# Editing a nanobody against a DsrE/DsrF-like protein

The starting design is a nanobody that sits against a largely helical patch of its target, a DsrE/DsrF-like family protein from Eubacteriales, using all three CDR loops and part of its framework. Every structure and binding outcome here comes from computer modelling, not measurement.

Target sequence: MELMKVVFHINEIDKWKTVLANTNNFIKDIGKENVKVEIVANGAAVLIFATSDQNKKNIEIDEISRLSTIGVKINLCKNSLIGFDINDTTLPEYTEVVPSAITKLVKLQMEGYAYIKP

Starting binder: EVQLVESGGGLVQAGGSLRLFCAASGFTYPISLTAWLRQAPGKRREWVAYISSSGLARYADSVRDRFTISRDNAKNTVSLQMNSLKPEDTAIYFCAAVVRVPGDNDDFTEFEIHWGQGTQVTVSS

Modelled complex:
């Protein structure tokens, strides 16, 4: 069985709940062994990581962390981080900083990822 | 002309409360979120709290459970209720508004951050 590959693009802070729910539903429906999932965040979506301390009560942060442990790749746009004055050294280790969200999204689609922006 | 005007700052004793207000005017595009940041002397500016257009609110750990950000749509204001204040909360507090600029065709959609001039909060021990 070929892997079902999806990239979720998020560029607004309000969309995290939806993207995380969609990711969970996709993995439950298809099975984690049969999927590859990446999330690419740019714009104001990167503000979810904009606290001085990692927030232990932030439900979305906890869910992002849990999804990363089962193989979901979390990509953050460098230009957005710079624009919002977010220091890379304060980001969780499971995140990957990419130079450009657009380039990452194009690369993943060339690799057969379905593009979904909720 | 785009304006953000902060008010409500001042001097308060530790354990006290203050309420900051941020009034927005002159914006031609919808505000995506409004935030409070603060800068203590000799420190980097830090994000304190933000509230999105849909009402999603987030807080830095250092102020969670003590500060509440809220929006009054009728008055087009965002406020920050600050309770149980500590000397470490002493800083200049800035209101900021994040606006998504429409019509950019290069897929590098830009955002703009607009800043108020800041209001001083001083918490004495």
């Amino acid at each position: 069985m070929e892997l079902m590959k999806v990239v979720f693009h998020i560029n607004e802070i309000d969309k995290w709940k939806t993207v995380l729910a969609n990711t969970n539903n996709f993995i439950k429906d298809i099975g984690k062994e049969n999927v590859k999932v990446e999330i690419v965040a740019n714009g104001a979506a990167v503000l979810i990581f904009a606290t001085s301390d990692q927030n232990k009560k932030n439900i979305e942060i906890d869910e992002i962390s849990r999804l990363s442990t089962i193989g979901v790749k979390i990509n953050l746009c460098k230009n957005s981080l710079i624009g919002f004055d977010i220091n890379d050294t304060t980001l969780p280790e499971y995140t990957e900083v990419v130079p450009s969200a657009i380039t990452k999204l194009v690369k993943l689609q060339m690799e057969g990822y379905a593009y979904i922006k909720p | 002309e785009v304006q953000l005007v902060e008010s409500g700052g001042g001097l308060v004793q530790a354990g006290g409360s203050l309420r900051l207000f941020c009034a927005a005017s002159g914006f031609t595009y919808p505000i995506s979120l409004t935030a409070w940041l603060r800068q203590a002397p000799g420190k980097r500016r830090e994000w304190v709290a933000y509230i999105s257009s849909s009402g999603l609110a987030r807080y830095a750990d250092s102020v969670r459970d003590r500060f509440t950000i809220s929006r009054d749509n009728a008055k087009n204001t965002v406020s920050l209720q600050m309770n149980s204040l500590k000397p470490e909360d002493t800083a200049i507090y800035f209101c900021a508004a994040v606006v998504r600029v429409p019509g950019d065709n290069d897929d590098f959609t830009e955002f703009e951050i607009h800043w108020g001039q800041g209001t001083q909060v001083t918490v004495s021990s």

With each chain numbered sequentially, binder Trp47, Val98, Phe111 and Ile113 gather around target Phe84, while binder Leu33, Trp47 and Tyr50 cover target Leu47. In CDR2, Ser52 and Ser54 hydrogen-bond to target Asp14. Binder Arg44 and Arg58 form salt bridges with target Asp85 and Glu60, and CDR3's Asp107 and Phe108 rest on target Ile102. Each trial edits the best design so far, called the incumbent.

1. Phenylalanine 108 to tyrosine and isoleucine 113 to methionine, both in CDR3, move modelled binding upward from the start. Met113 keeps the contact with target Phe84, while Tyr108 leaves target Ile102. Binder Arg100 gains a salt bridge to target Glu12, and binder Arg44 loses its own to target Asp85. Flexible methionine may fit the phenyl ring better, but neither edit can be credited alone. Both carry forward.

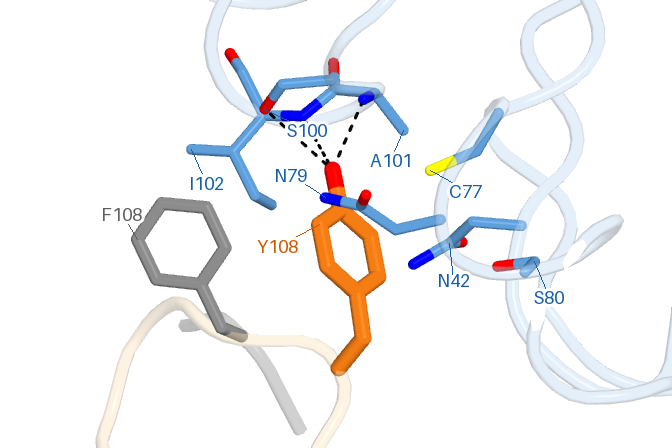
Phenylalanine 108 to tyrosine, with the old side chain gray, the new one orange, and target residues including Asn79 and Ile102 blue. In every panel, a dashed line is a polar contact in that particular model; a bond that most other predictions lack is treated as absent in the text.

2. Serine 52 to arginine in CDR2 and phenylalanine 111 to arginine in CDR3 make the predicted interaction far weaker than the incumbent's. Ser52 had bonded to target Asp14, and Phe111 had lain against target Gly43 and Phe84. The variant finds no reliable placement, perhaps because long, charged side chains crowd one site or disrupt the other's hydrophobic packing. The incumbent stays.

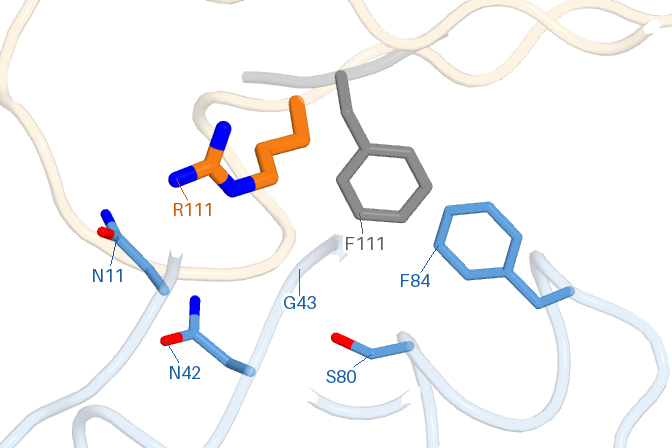
Phenylalanine 111 to arginine, near target Gly43 and Phe84.

3. With tyrosine 50 to phenylalanine in CDR2 and aspartate 106 to leucine in CDR3, predicted affinity goes down. Phe50 still meets target Ile13 and Leu47, but loses target Thr51 and the hydrogen bond to Leu47's backbone. Leu106 only grazes target Ile102, where aspartate had no steady partner. The missing hydroxyl is a plausible cause, though not an isolated one. Neither edit is kept.

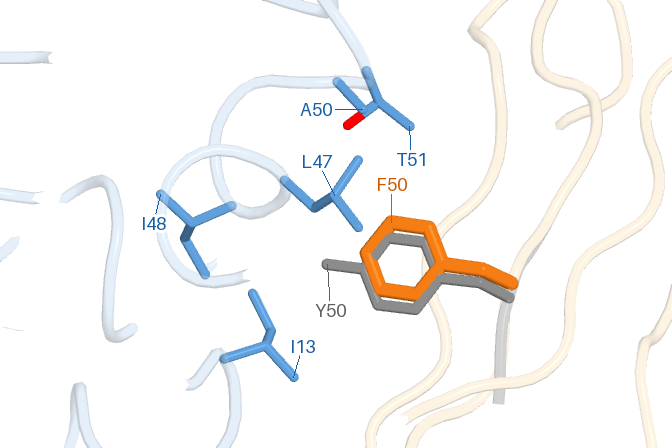
Tyrosine 50 to phenylalanine, beside target Ile13, Leu47 and Thr51.

4. Serine 32 to tyrosine moves binding upward, per the model. This CDR1 serine had no lasting contact, whereas tyrosine reaches target Glu12, Ile13 and Ala44 and hydrogen-bonds to Ile13's backbone. Binder Leu56 also settles on target Ile13, although binder Ser52 loses its bond to target Asp14. The ring seems to fill unused space, adding both packing and a polar anchor. This becomes the incumbent.

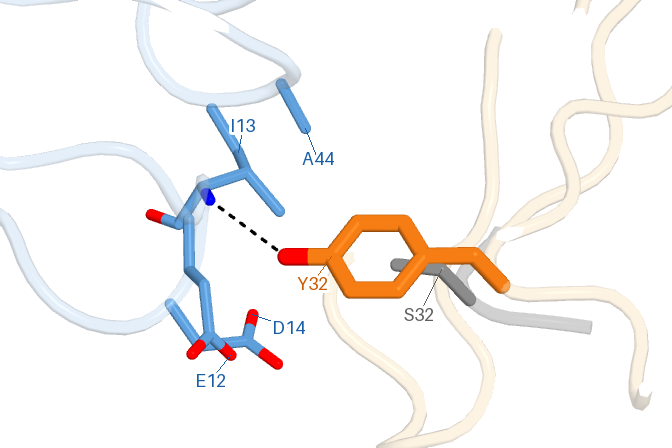
Serine 32 to tyrosine, with target Glu12, Ile13 and Ala44.

5. Relative to the incumbent, methionine 113 to threonine is predicted to weaken the interaction. Methionine lies against target Phe84, but threonine only brushes it and neighbouring Gly83. The shorter, more polar side chain probably covers the ring poorly, and the return of binder Ser52's bond to target Asp14 does not compensate. Met113 stays.

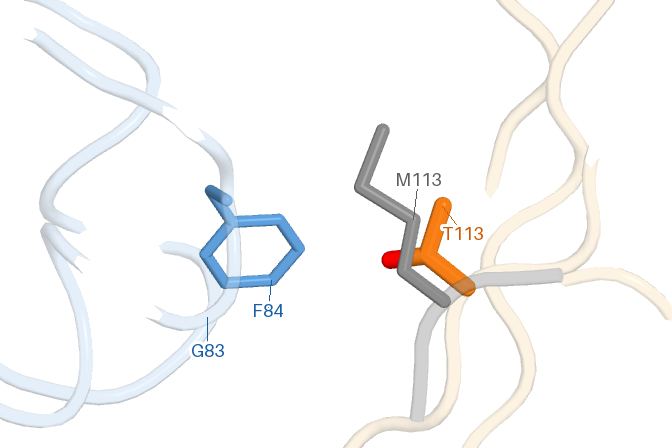
Methionine 113 to threonine, next to target Gly83 and Phe84.

6. For serine 52 to arginine with tyrosine 59 to glutamine, predicted affinity drops steeply. The original CDR2 residues only skim target Asp14 and Thr51, respectively, yet the variant has no dependable pose. Arg52 also appeared in trial 2, suggesting there is little room here, although it has a companion edit both times. Both edits are dropped.

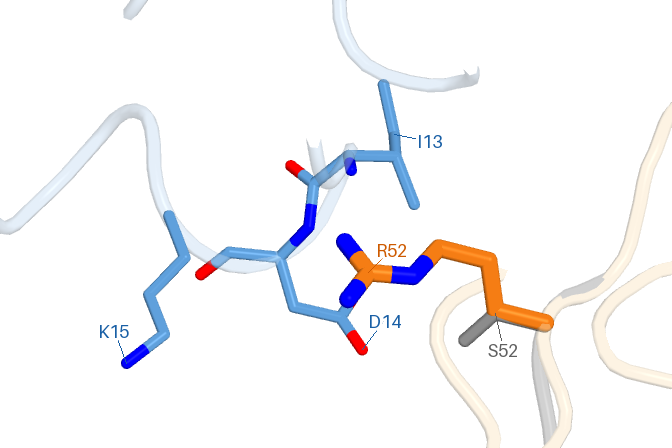
Serine 52 to arginine, overlaid on the earlier design's pose near target Ile13, Asp14 and Lys15.

7. Methionine 113 to glutamine moves computed binding downward. Glutamine still touches target Phe84 and adds a hydrogen bond to the backbone of target Gly83, while binder Tyr108 loses contact with target Asn79. Together with the threonine result, this suggests that a nonpolar surface at 113 is worth more than an extra hydrogen bond. The incumbent holds.

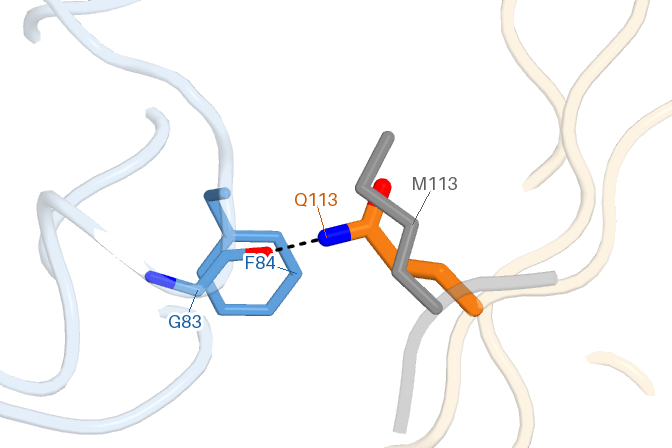
Methionine 113 to glutamine, beside target Gly83 and Phe84.

8. Tyrosine 108 to phenylalanine and phenylalanine 111 to tryptophan leave the modelled interaction about as strong as the incumbent's. There, Tyr108 contacts target Cys77, Asn79, Ser100 and Ile102; Phe108 shifts to target Ser80, Gly83 and Phe84. Trp111 covers target Gly43, Ala44 and Phe84 just as phenylalanine does, so that site appears to accept a larger ring. Neither edit is adopted.

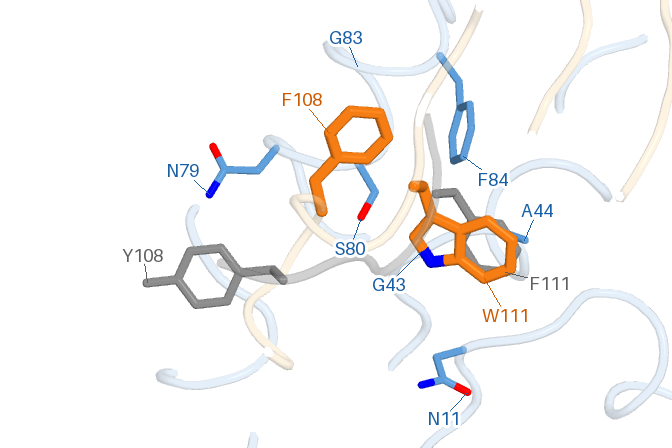
Tyrosine 108 to phenylalanine and phenylalanine 111 to tryptophan near target Gly43, Ser80 and Phe84, with the old binder overlaid on the new pose.

9. Predicted affinity for the threonine 109 to tyrosine variant stays about the same. Neither residue at this CDR3 position engages the target steadily, and binder Tyr108 slips off target Asn79 at no evident cost. An added ring seems to offer little without a surface to meet. Thr109 remains.

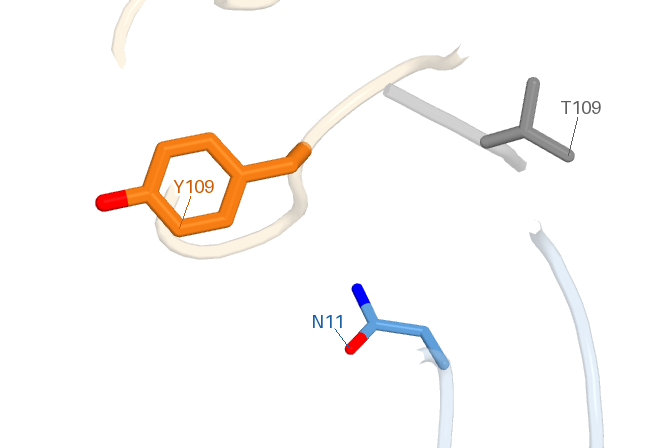
Threonine 109 to tyrosine near target Asn11, with the old binder overlaid on the new pose.

10. Arginine 100 to lysine, in CDR3, moves modelled binding neither up nor down to any clear degree. Lysine keeps the salt bridge with target Glu12, though not arginine's packing against it. The positive charge is probably what counts, and either residue supplies it. The incumbent keeps arginine.

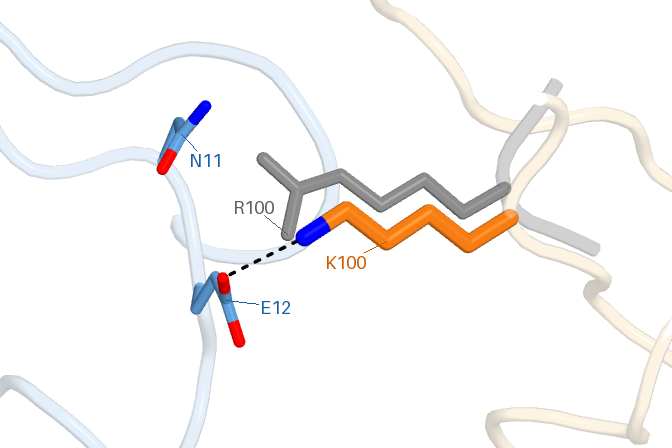
Arginine 100 to lysine, with target Asn11 and Glu12.

11. Tyrosine 108 to phenylalanine and phenylalanine 111 to isoleucine make the predicted interaction much weaker. Phe108 retains only target Ile102, and Ile111 holds target Phe84 but loses Gly43 and Ala44. Trial 8 differs only in having tryptophan at 111, which points to isoleucine as the problem: a branched side chain apparently cannot stand in for a broad ring. The pair is discarded.

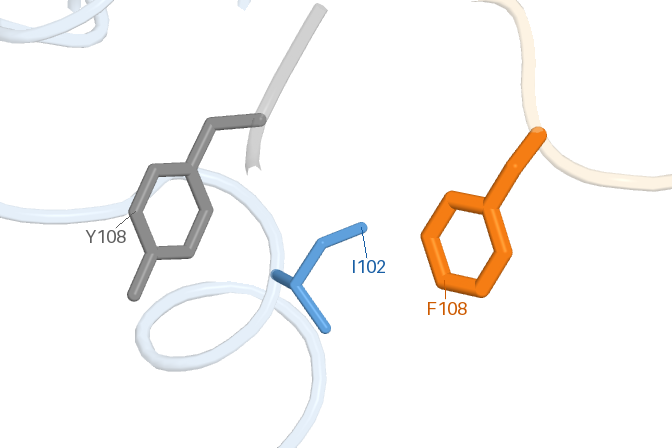
Tyrosine 108 to phenylalanine near target Ile102, with the old binder overlaid on the new pose.

12. With tyrosine 32 to methionine in CDR1 and leucine 56 to asparagine in CDR2, predicted affinity falls sharply. Met32 keeps none of tyrosine's contacts, and Asn56 trades packing on target Ile13 for a hydrogen bond to target Asp14. Binder Arg44 and Ser52 also gain hydrogen bonds, but these seem a poor exchange for the cover lost around target Ile13. The incumbent stands.

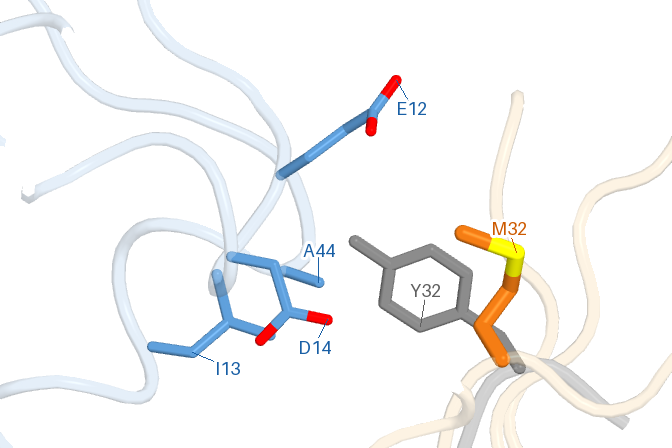
Tyrosine 32 to methionine, beside target Glu12, Ile13 and Ala44.

13. Phenylalanine 111 to threonine and methionine 113 to tryptophan move binding far downward, per the model. Both original residues press on target Phe84, and no trustworthy complex emerges after the exchange. Threonine may leave a gap, tryptophan may crowd its site, or both. Neither edit goes forward.

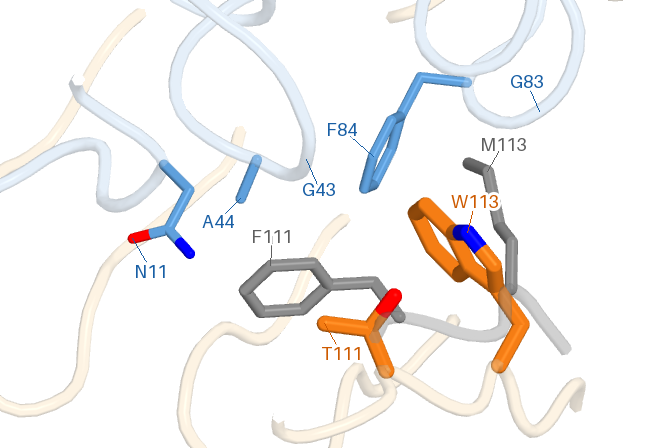
Phenylalanine 111 to threonine and methionine 113 to tryptophan, around target Gly43, Ala44 and Phe84.

14. Tyrosine 32 to proline in CDR1 and aspartate 107 to isoleucine in CDR3 greatly weaken the computed interaction. Proline gives up target Glu12, Ile13 and Ala44, including the backbone hydrogen bond. Ile107 only grazes target His9 and Ile102, much as aspartate grazed the latter. As in trial 12, losing Tyr32 is the likely cost, though the pairing prevents certainty. Both edits are set aside.

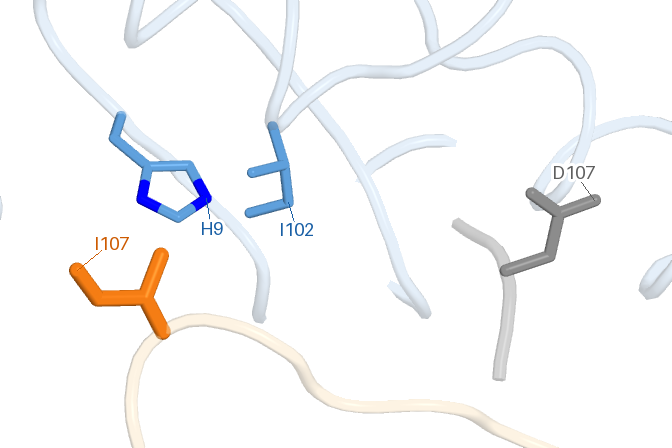
Aspartate 107 to isoleucine near target His9 and Ile102, with the old binder overlaid on the new pose.

15. Predicted affinity for the phenylalanine 111 to leucine variant goes down a long way. Leucine touches the same target residues, Gly43, Ala44 and Phe84, so the contacts alone do not explain it. Read with the other substitutions here, the result suggests a need for a flat aromatic face, which can lie close against glycine and alanine. Phe111 stays.

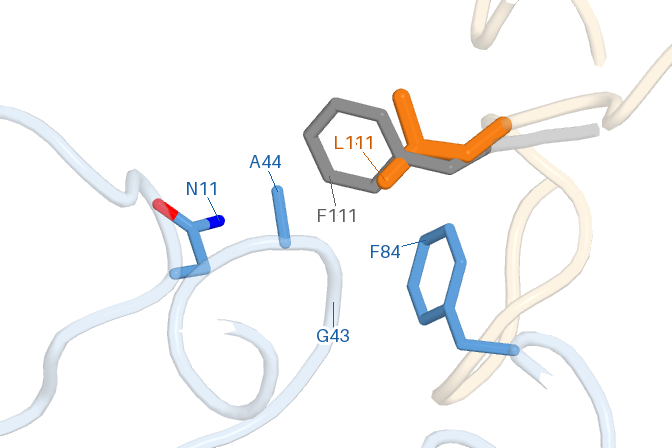
Phenylalanine 111 to leucine, with target Gly43, Ala44 and Phe84.

16. Serine 54 to histidine in CDR2 and arginine 100 to tyrosine in CDR3 move modelled binding downward. His54 has only a glancing contact with target Asp14 in place of serine's hydrogen bond, and Tyr100 loses the salt bridge to target Glu12. Both acidic residues lose a partner, and either loss could matter. The incumbent is unchanged.

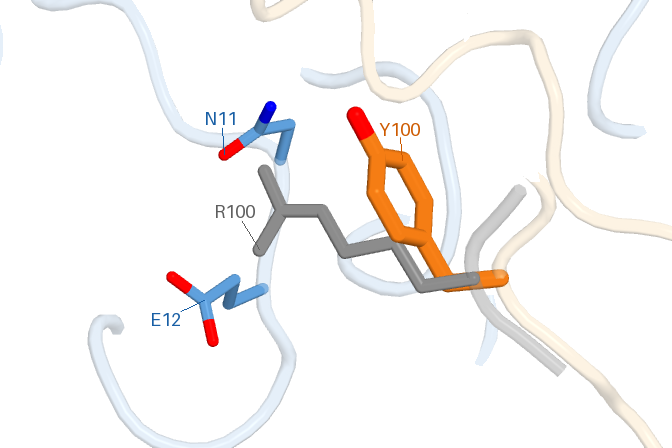
Arginine 100 to tyrosine, near target Asn11 and Glu12.

17. Arginine 58 to glycine in CDR2 and phenylalanine 111 to tryptophan in CDR3 make the predicted interaction stronger. Gly58 gives up the salt bridge to target Glu60 and just brushes target Thr51, while Trp111 keeps phenylalanine's partners. Elsewhere, binder Tyr59 gains a backbone hydrogen bond to target Thr51, binder Trp47 reaches target Ile86, and binder Val98 meets target Leu47 as binder Tyr50 leaves it. Glycine may let the nanobody resettle around the larger ring, but neither edit is tested alone. Both carry forward.

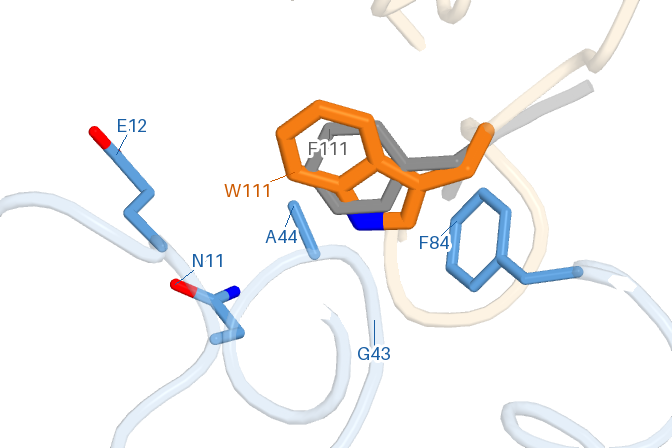
Phenylalanine 111 to tryptophan, beside target Gly43, Ala44 and Phe84.

18. For valine 98 to tryptophan, predicted affinity drops heavily. This CDR3 valine touches both target Leu47 and Phe84, and the variant cannot be placed with confidence. Tryptophan is probably too bulky for so central a position. Val98 is retained.

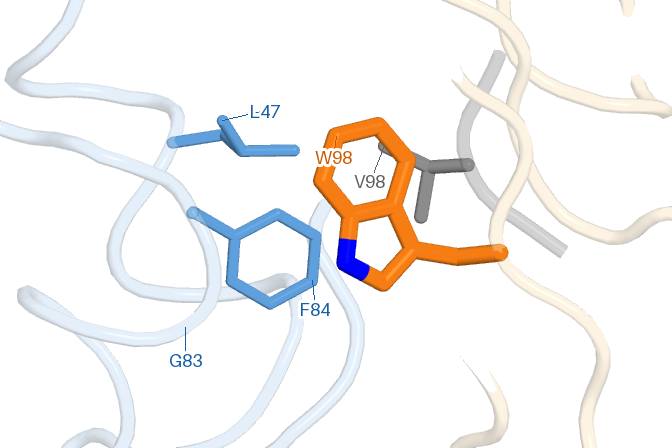
Valine 98 to tryptophan, with target Leu47, Gly83 and Phe84.

The best design is the one from trial 17. It differs from the start by Tyr32, Gly58, Tyr108, Trp111 and Met113, has a confidently modelled interface, and is predicted to bind far better.

Final binder: EVQLVESGGGLVQAGGSLRLFCAASGFTYPIYLTAWLRQAPGKRREWVAYISSSGLAGYADSVRDRFTISRDNAKNTVSLQMNSLKPEDTAIYFCAAVVRVPGDNDDYTEWEMHWGQGTQVTVSS

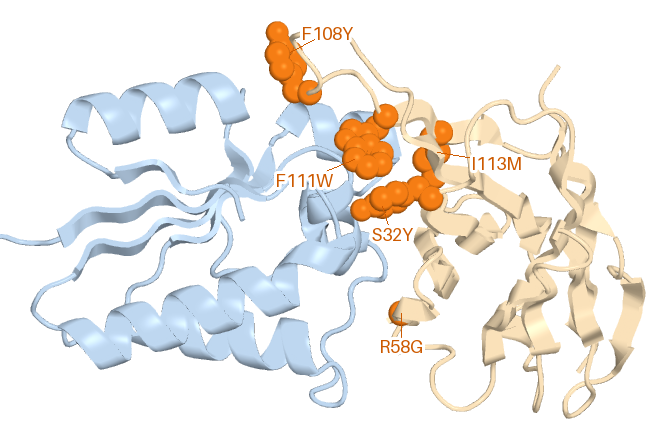
The whole final complex, with the target pale blue, the binder pale orange, and side chains that differ from the start as orange spheres.

For this target, the predictions favor hydrophobic cover over its Phe84 and Leu47. On the binder, that means an aromatic ring at 111, a long nonpolar methionine at 113 and a compact valine at 98, alongside the unedited Leu33 and Trp47. They also favor tyrosine at 32, which packs against target Ile13 and bonds to its backbone, with binder Tyr50 and Leu56 sharing that surface.

Around this core, the favored designs offer a positive charge at 100 for target Glu12 and a small hydrogen-bond donor at 54 for target Asp14. Glycine suits binder position 58, at least alongside Trp111. Position 109 appears tolerant, and binder Tyr108 has no steady contact in the final complex.

The predictions argue against non-aromatic residues at 111, polar ones at 113 and bulk at 98. On the less certain evidence of paired edits, they also discourage arginine at 52 and removing the hydroxyl at 50. Above all, they favor preserving well-fitted packing over trading it for extra hydrogen bonds.